Changes to a minibinder against ribonuclease P protein component 1

The target was protein component 1 of ribonuclease P, the enzyme that trims precursor transfer RNA, from a Euryarchaeota archaeon.

Target sequence, possibly a single domain: MSDSIHMPFLARTLTVRSSTDSQLVGLSGTVVDETRRTIALDVGGKTKKLAKNVIDFTLDNEGEIIQGAMVCQRPEDRIHRNYRRN

The site spanned strands, loops and a short helical stretch, mixing nonpolar patches with acidic and basic side chains. An 85-residue minibinder met it mainly through strands and loops.

Starting binder: GAARLRRIARRIARRFDAEIINQHPFELRGRTYLIFFFKARGADDDDDDPPAQLLFDVDEGRLVVAARPLGRIYAAEVRRLLRQQ

A model of the two together, with the target as the first chain:
């Protein structure tokens, strides 16, 4: 649970659970790219790029909801534990 | 396993004049994975030009995902190297 945000998101199924853009809620796809501020999903063969800071999401349809605004880091930095105390 | 994949990653870095800036083994659902991040020499440190990412399944010794245009180029060479002994 607590280590989910420090693992790669790449290749996992992301499902948007809430968003400031209501059209994104329920969107689900395979993570094919990640940058500091975005995640790209493959949704039925089309690539959709999402801003991390506007979504809360789950990975692999599992229960922990990740707040996208809290993971706006380069993946190579986030996976390397860029937080101090948590 | 992982030693072979790390050798392949180093060959990729040398072949494409890149640096492995991070690598991270992790477990997910009982399987072991290894991700590498590559930065091409001379590349700017820009949020819009992140490093290439190669994700491997360590248990099967195969490439799962290659991210970014450079990652796709690396993947072709990775697949060639994986076919070799």
């Amino acid at each position: 649970m607590s280590d989910s945000i420090h693992m790669p998101f790449l290749a996992r199924t992301l499902t948007v659970r809430s968003s400031t853009d209501s059209q994104l809620v329920g969107l689900s796809g395979t993570v094919v790219d990640e940058t500091r501020r975005t995640i790209a999903l493959d949704v039925g063969g089309k690539t959709k790029k999402l801003a991390k800071n506007v979504i809360d999401f789950t990975l692999d349809n599992e229960g922990e909801i990740i707040q996208g605004a809290m993971v706006c880091q380069r993946p190579e930095d986030r996976i390397h534990r860029n937080y101090r105390r948590n | 396993g992982a030693a072979r994949l790390r050798r392949i990653a180093r060959r990729i870095a040398r072949r494409f004049d890149a640096e492995i800036i991070n690598q991270h083994p992790f477990e997910l659902r009982g399987r072991t994975y290894l991700i590498f991040f590559f930065k091409a020499r001379g590349a700017d440190d820009d949020d819009d030009d992140p490093p290439a990412q190669l994700l491997f399944d360590v248990d099967e010794g195969r490439l799962v995902v290659a991210a970014r245009p450079l990652g796709r180029i690396y993947a072709a060479e990775v697949r060639r190297l994986l076919r070799q002994q």

All structures and changes in binding described here were predicted, and none was measured. Each variant was made from the baseline, the best design up to that point, and compared with it.

The first variant put tyrosine in place of Asn22, phenylalanine in place of Ile35 and glutamate in place of Phe37, all on binder strands. Asn22 had hydrogen-bonded to the backbone of target Glu76, Ile35 had rested on target Pro8, and Phe37 had lain against target Pro75, Glu76 and Ile79. The entry for this trio was a predicted regression from the baseline. No reliable pose emerged. Trading a ring for a negative charge beside Glu76 may have hurt, but no change was isolated.

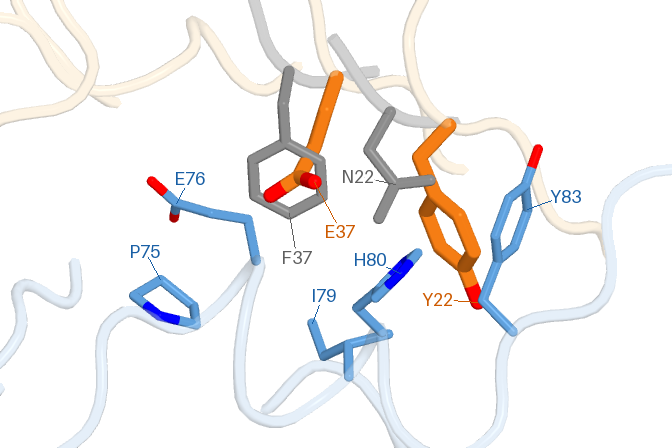
Tyrosine in place of Asn22 and glutamate in place of Phe37 near target Pro75, Glu76 and Ile79, with old side chains gray, new ones orange and target residues blue. In every panel, a dashed line is a polar contact in that particular model; some don't hold up in repeat predictions, and the text doesn't count them.

Next came leucine in place of Gln53, a third-strand residue that had leaned on target Leu10 and hydrogen-bonded to the backbone of target Glu34. One would expect this variant to bind much more weakly than the baseline. Its placement on the target was uncertain. Leucine has no polar tip, which probably suited it poorly to a spot bordering exposed backbone.

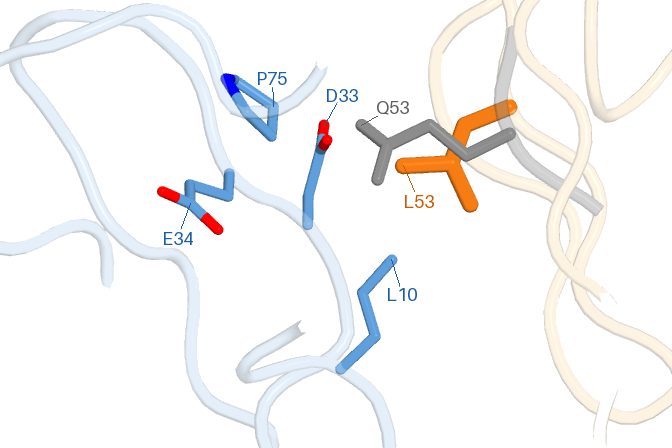
Leucine in place of Gln53, with target Leu10, Asp33, Glu34 and Pro75.

Serine was tried in place of Ala3, which sat in the first helix without steady target contact. Looking at this change, the predicted binding verdict was neutral. Serine also stayed clear of the target, presumably leaving its hydroxyl little to influence, and alanine was retained.

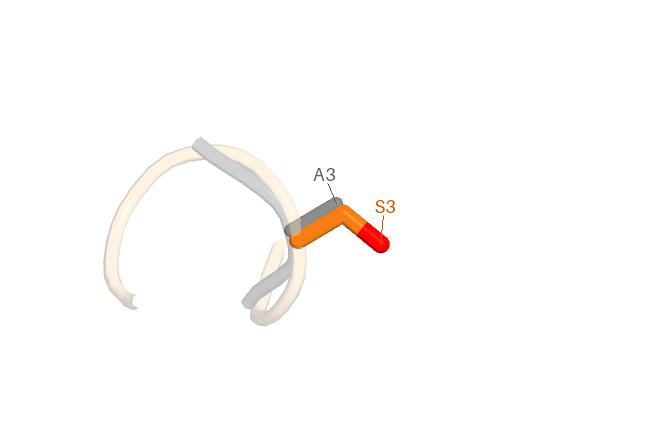
Serine in place of Ala3, with no target residue near enough to draw.

Another variant combined aspartate in place of Glu27, valine in place of Leu28 and glycine in place of Leu55. On the first strand, Glu27 had grazed target Met7, and Leu28 had contacted target Met7 and Arg12; on the third, Leu55 had covered target Leu10. Against the target, the model recorded a step down from the baseline. It found no dependable pose. Shortening both leucines plausibly removed useful nonpolar surface, and glycine may also have loosened the strand.

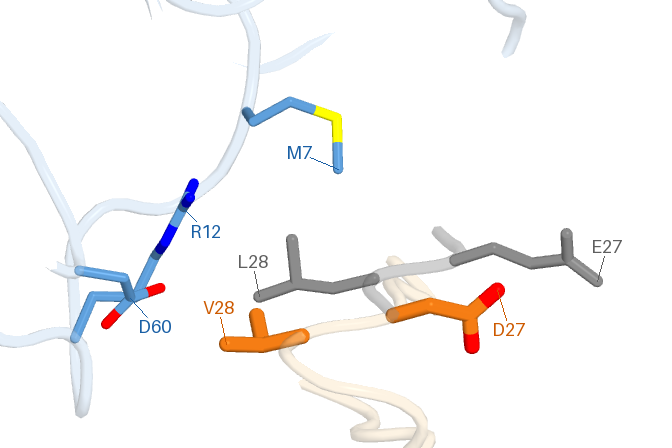
Valine in place of Leu28 and aspartate in place of Glu27, with target Met7, Arg12 and Asp60.

The same leucines, over target Met7, Arg12 and Leu10, were changed again, with glutamate in place of Leu28 and proline in place of Leu55. This pair was expected to bind far more weakly than the baseline. The complex could not be modelled with confidence. Proline lacks the backbone NH used in strand pairing, and glutamate brought charge to a partly nonpolar contact, so either could have been responsible.

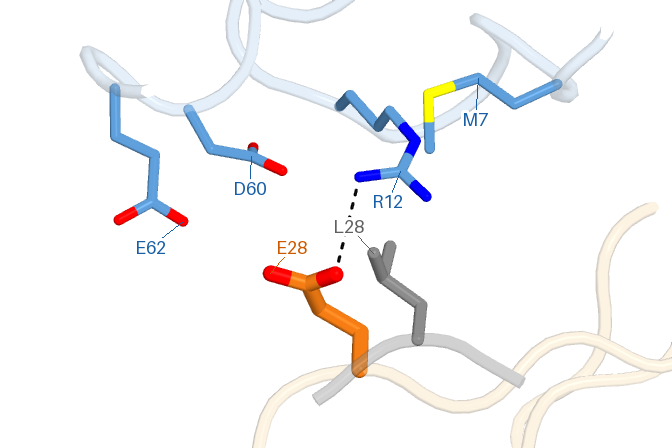
Glutamate in place of Leu28, with target Met7, Arg12, Asp60 and Glu62.

Isoleucine in place of Asn22, the backbone partner of target Glu76, was paired with phenylalanine in place of Leu28, the neighbor of target Met7 and Arg12. The computed verdict was neutral, and the baseline stood. Ile22 rested against Glu76, while Phe28 kept the leucine's partners. Elsewhere, binder Arg68 gained a backbone hydrogen bond to target Asp33, and Gln53 lost its bond to target Glu34. Position 28 seemed to accept another large hydrophobe, and the Gln53 bond alone seemed unlikely to explain leucine's earlier effect at 53.

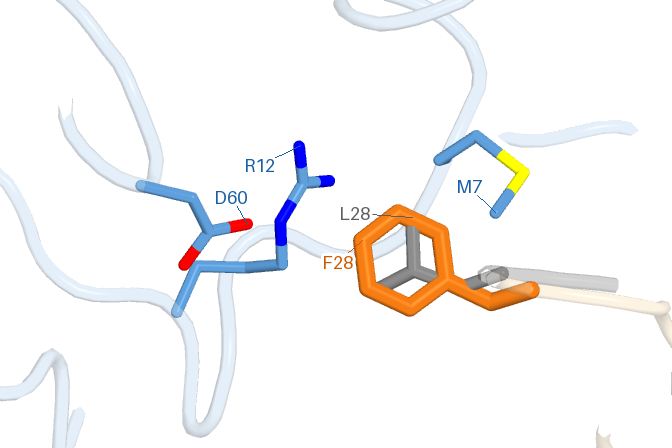
Phenylalanine in place of Leu28, with target Met7, Arg12 and Asp60.

Glutamate in place of Gln23 and valine in place of Pro25 altered first-strand positions that had made no lasting target contact. This entry was a predicted improvement, and it became the baseline. Glu23 remained out of contact and Val25 only brushed target Tyr83, so the contacts did not explain the gain.

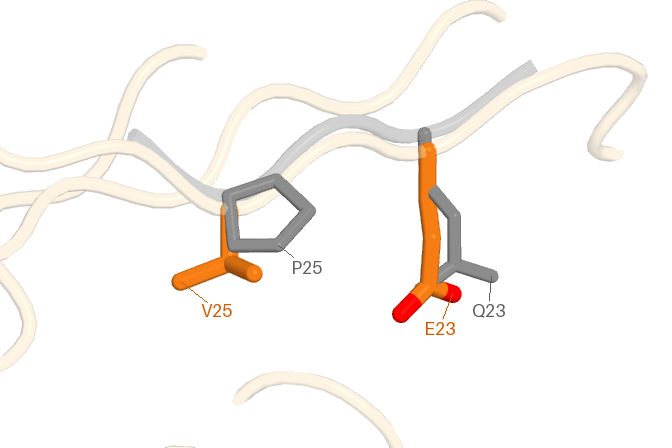
Valine in place of Pro25 and glutamate in place of Gln23, with no target residue near enough to draw.

Proline was then put in place of Ala76, a residue of the binder's second helix with no steady target contact. One would expect weaker binding from this variant than from the baseline. Pro76 made no regular contact either. Because proline interrupts helical hydrogen bonding, the cost probably arose within the binder's own fold.

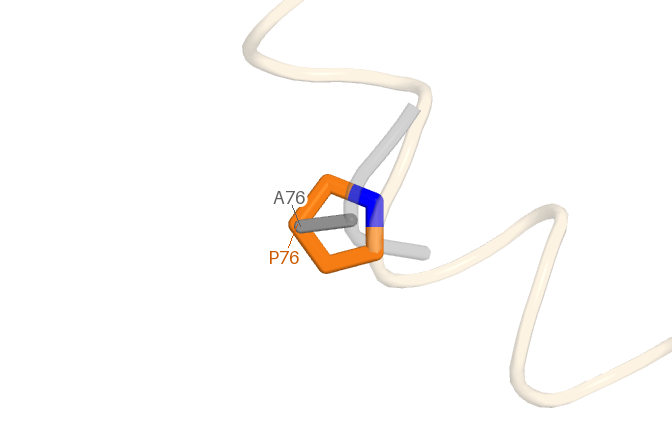
Proline in place of binder Ala76, with no target residue near enough to draw.

Phenylalanine in place of Ile21, on the first strand, came with arginine in place of Asp45, in a loop. The old residues had only skimmed target Glu76 and Arg74, respectively. For this pair, the predicted binding verdict was unfavorable. Phe21 settled on Glu76, and binder His24 reached target Arg81. Arg45 formed salt bridges with target Glu76 and Asp77 and a backbone hydrogen bond to Arg74, but also brought its positive charge close to that arginine. Repulsion may have outweighed the added contacts, though the phenylalanine was not tested separately.

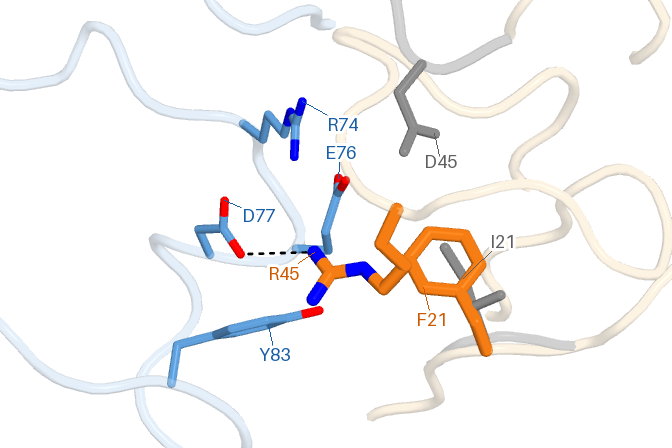
Arginine in place of Asp45 and phenylalanine in place of Ile21 near target Arg74, Glu76 and Asp77, with the old binder overlaid on the new pose.

The following variant carried valine in place of Glu27, which had lightly touched target Met7, and methionine in place of Ala67, which had sat on the fourth strand against target Leu10 and Asp33. The model logged a large regression from the baseline. No trustworthy pose was obtained. Methionine may have been too long for the space alanine occupied, although valine could have contributed.

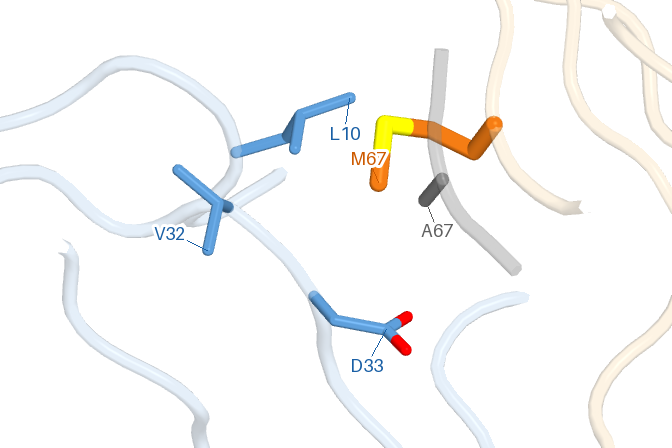
Methionine in place of Ala67, with target Leu10, Val32 and Asp33.

Tyrosine went in place of Phe26, whose ring had lain on target Met7 and Pro8 from the first strand. This variant was expected to bind more tightly than the baseline and was carried forward. Tyr26 kept the same partners. Its hydroxyl perhaps suited a partly exposed edge, but no new contact accounted for the benefit.

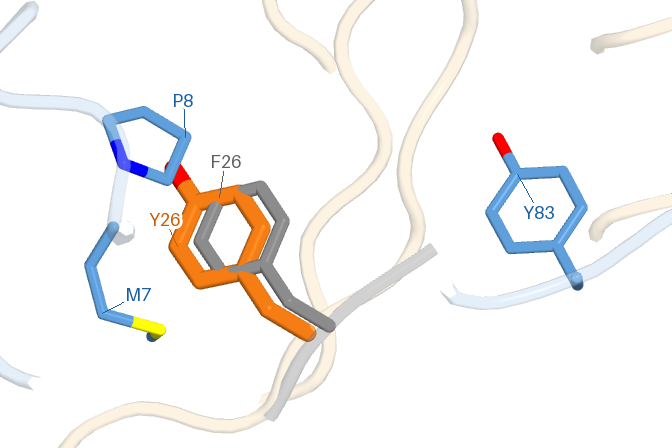
Tyrosine in place of Phe26, with target Met7, Pro8 and Tyr83.

Glutamine in place of His24 was combined with lysine in place of Gln53. In this baseline, His24 had contacted target Ile79 and His80, and Gln53 target Leu10 and Pro75. The computed verdict on binding was unfavorable. Gln24 held only Ile79. Lys53 stayed on Leu10, formed a salt bridge with target Asp33 and hydrogen-bonded to the Glu34 backbone. Meanwhile binder Asp46 lost its backbone bond to target Arg74, and Ala67 left Leu10. The new polar contacts apparently did not make up for the losses.

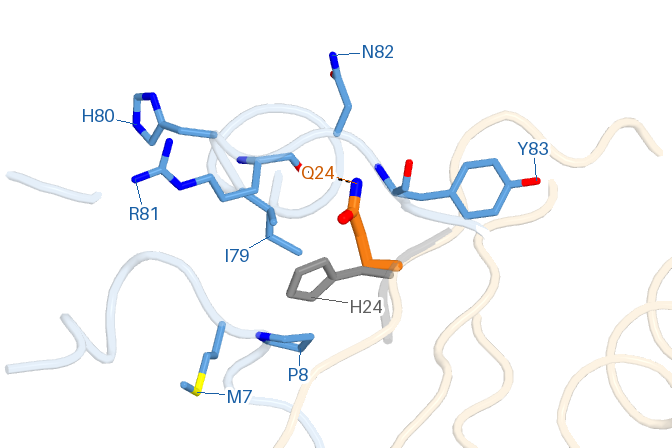
Glutamine in place of His24, with target Met7, Pro8, Ile79, His80 and Arg81.

Phenylalanine alone was then tried in place of His24, again facing target Ile79 and His80. The entry showed essentially no predicted change from the baseline, so histidine stayed. Phe24 kept those partners and reached target Arg81 as well, suggesting that either flat ring could serve here.

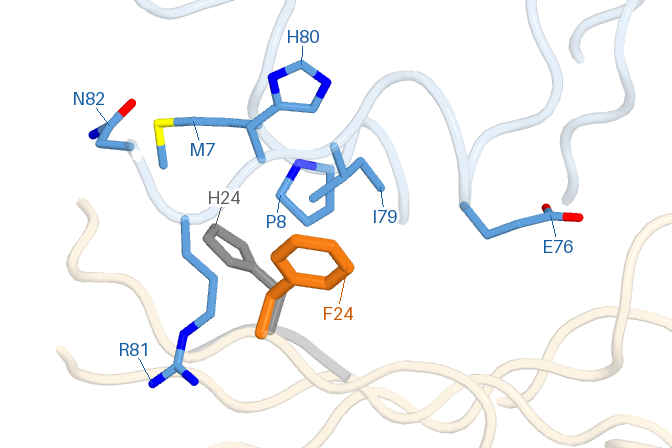
Phenylalanine in place of His24, with target Ile79, His80 and Arg81.

One variant joined arginine in place of Asn22, proline in place of Val25 and methionine in place of binder Tyr74. Asn22 by now only grazed target Glu76 and Arg81, Val25 brushed target Tyr83, and Tyr74, in the second helix, had no steady contact. One would expect tighter binding from this combination, which became the baseline. Arg22 hydrogen-bonded to the Glu76 backbone, Pro25 and Met74 stayed off the target, and binder Ile35 lost touch with target Pro8. Arginine's reach may have helped, but the credit could not be divided. Proline's return suggested that valine had not been essential.

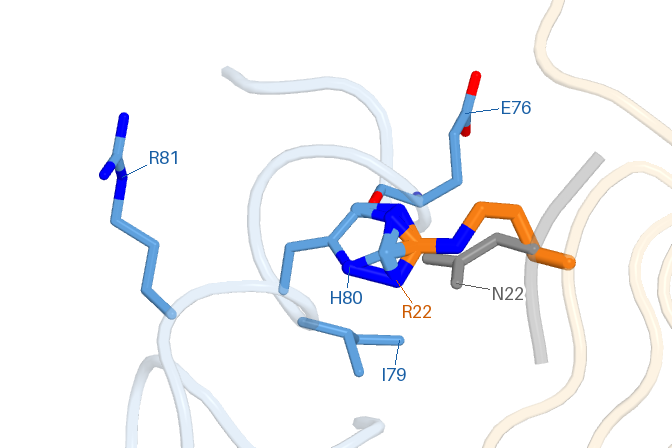
Arginine in place of Asn22, with target Glu76, Ile79, His80 and Arg81.

In the binder's acidic loop, phenylalanine went in place of Asp47, which had lain against target Arg36 and formed a salt bridge with it. Looking at this change, the predicted verdict was favorable, and it was kept. Phe47 rested on Arg36 and made a backbone hydrogen bond to it. Neighboring Asp48 gained contact and a backbone-to-backbone bond with the same arginine, and binder Arg29 settled against target Asp60. An aromatic ring can lie along an arginine side chain, and this one seemed to seat the loop better while Asp48 supplied the negative charge.

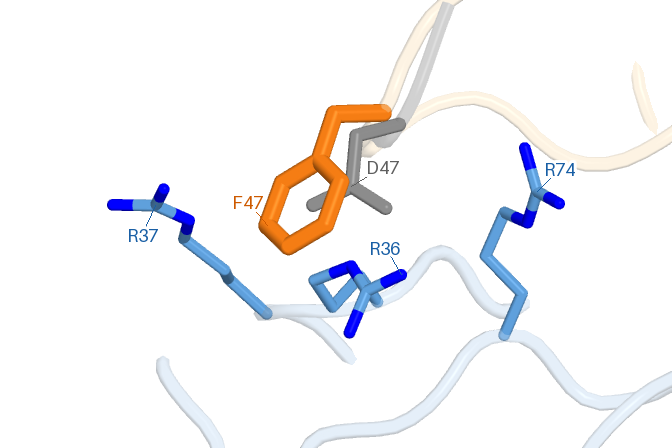
Phenylalanine in place of Asp47, with target Arg36, Arg37 and Arg74.

Lysine was put in place of Arg68, a loop residue that had held target Asp33 through close contact, a salt bridge and a backbone hydrogen bond. The model registered a regression from the baseline. Lys68 kept the contact and salt bridge but lost the hydrogen bond. Binder Val65 left target Ala11 and Val32, and Pro50 left target Arg74. Binder Phe37 gained target Pro75, while Arg22 came against the like-charged target Arg81. Charge alone seemed insufficient, with arginine's broader tip probably positioning the binder better.

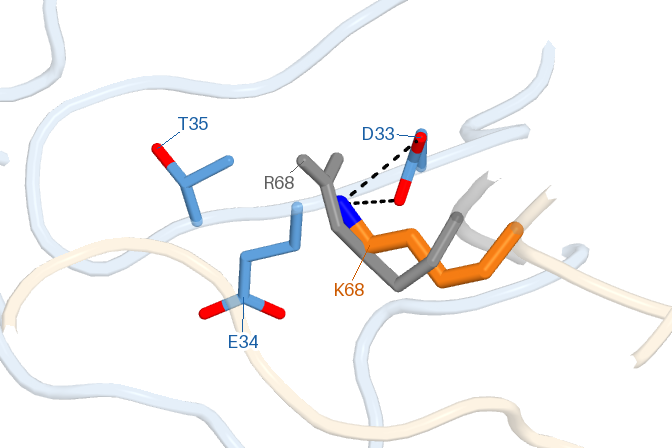
Lysine in place of Arg68, with target Asp33, Glu34 and Thr35.

Aspartate in place of Phe47 came with tryptophan in place of Asp48 and histidine in place of Ala67. Phe47 and Asp48 had both gripped target Arg36, Asp48 had formed salt bridges with it and target Arg37, and Ala67 had touched target Leu10 and Asp33. This variant was expected to bind far more weakly than the baseline. Asp47 merely skimmed target Thr35 and Arg37, and Trp48 had no stable partner. His67 hydrogen-bonded to Asp33 but left Leu10, as did Gln53. Binder Asp46 and Pro50 lost target Arg74, although Ile21 and Phe37 gained contacts around target Glu76. Release of the loop was a likely cause, possibly compounded by crowding at 67.

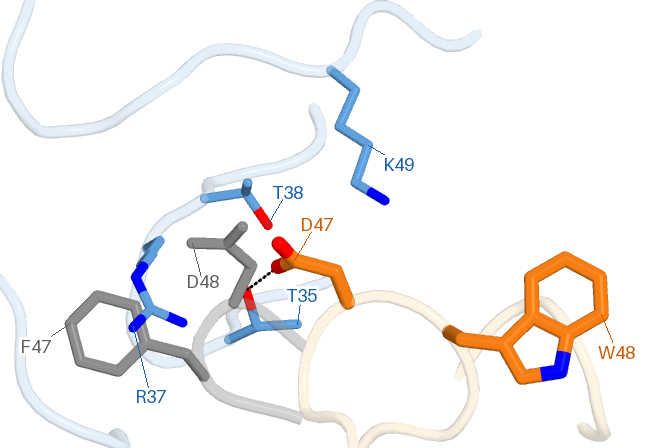
Tryptophan in place of Asp48 and aspartate in place of Phe47 near target Thr35 and Arg37, with the old binder overlaid on the new pose.

The best design overall was the baseline established by phenylalanine in place of Asp47. It differed from the start at Arg22, Glu23, Tyr26, Phe47 and Met74, had a confidently modelled interface, and was predicted to bind far better.

Final binder: GAARLRRIARRIARRFDAEIIREHPYELRGRTYLIFFFKARGADDDFDDPPAQLLFDVDEGRLVVAARPLGRIMAAEVRRLLRQQ

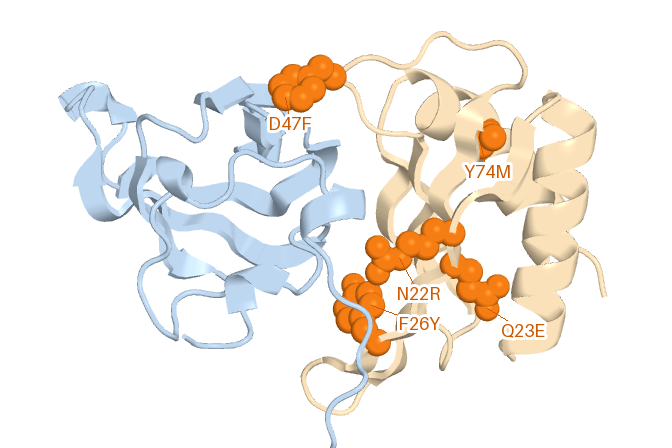
The whole final complex, with the target pale blue, the binder pale orange and side chains that differ from the start as orange spheres.

For this target, the predictions favored nonpolar cover on two patches. Binder Leu55, Val65, a small Ala67 and the uncharged, polar Gln53 gathered around target Leu10. Tyrosine at 26 lay over target Met7 and Pro8, beside a large hydrophobe at 28 against target Arg12. Rings at binder 24 and 37 met target Ile79 and Glu76.

Around these patches, the predictions favored an aromatic residue at 47 and an acid at 48 for target Arg36 and Arg37, and arginine over lysine at 68 for target Asp33. The best design also used Arg22 to reach the backbone of target Glu76 and Ile79, and Arg29, never varied, to pair with target Asp60 and Glu62.

They argued against leucine at 53 and proline within the second helix. Less certainly, since these changes came in groups, they disfavored bulk at 67, glycine or proline at 55, smaller or acidic residues at 28, an acid at 37, and positive charge at 45 beside target Arg74. Added salt bridges did not ensure better predicted binding when the surrounding fit suffered.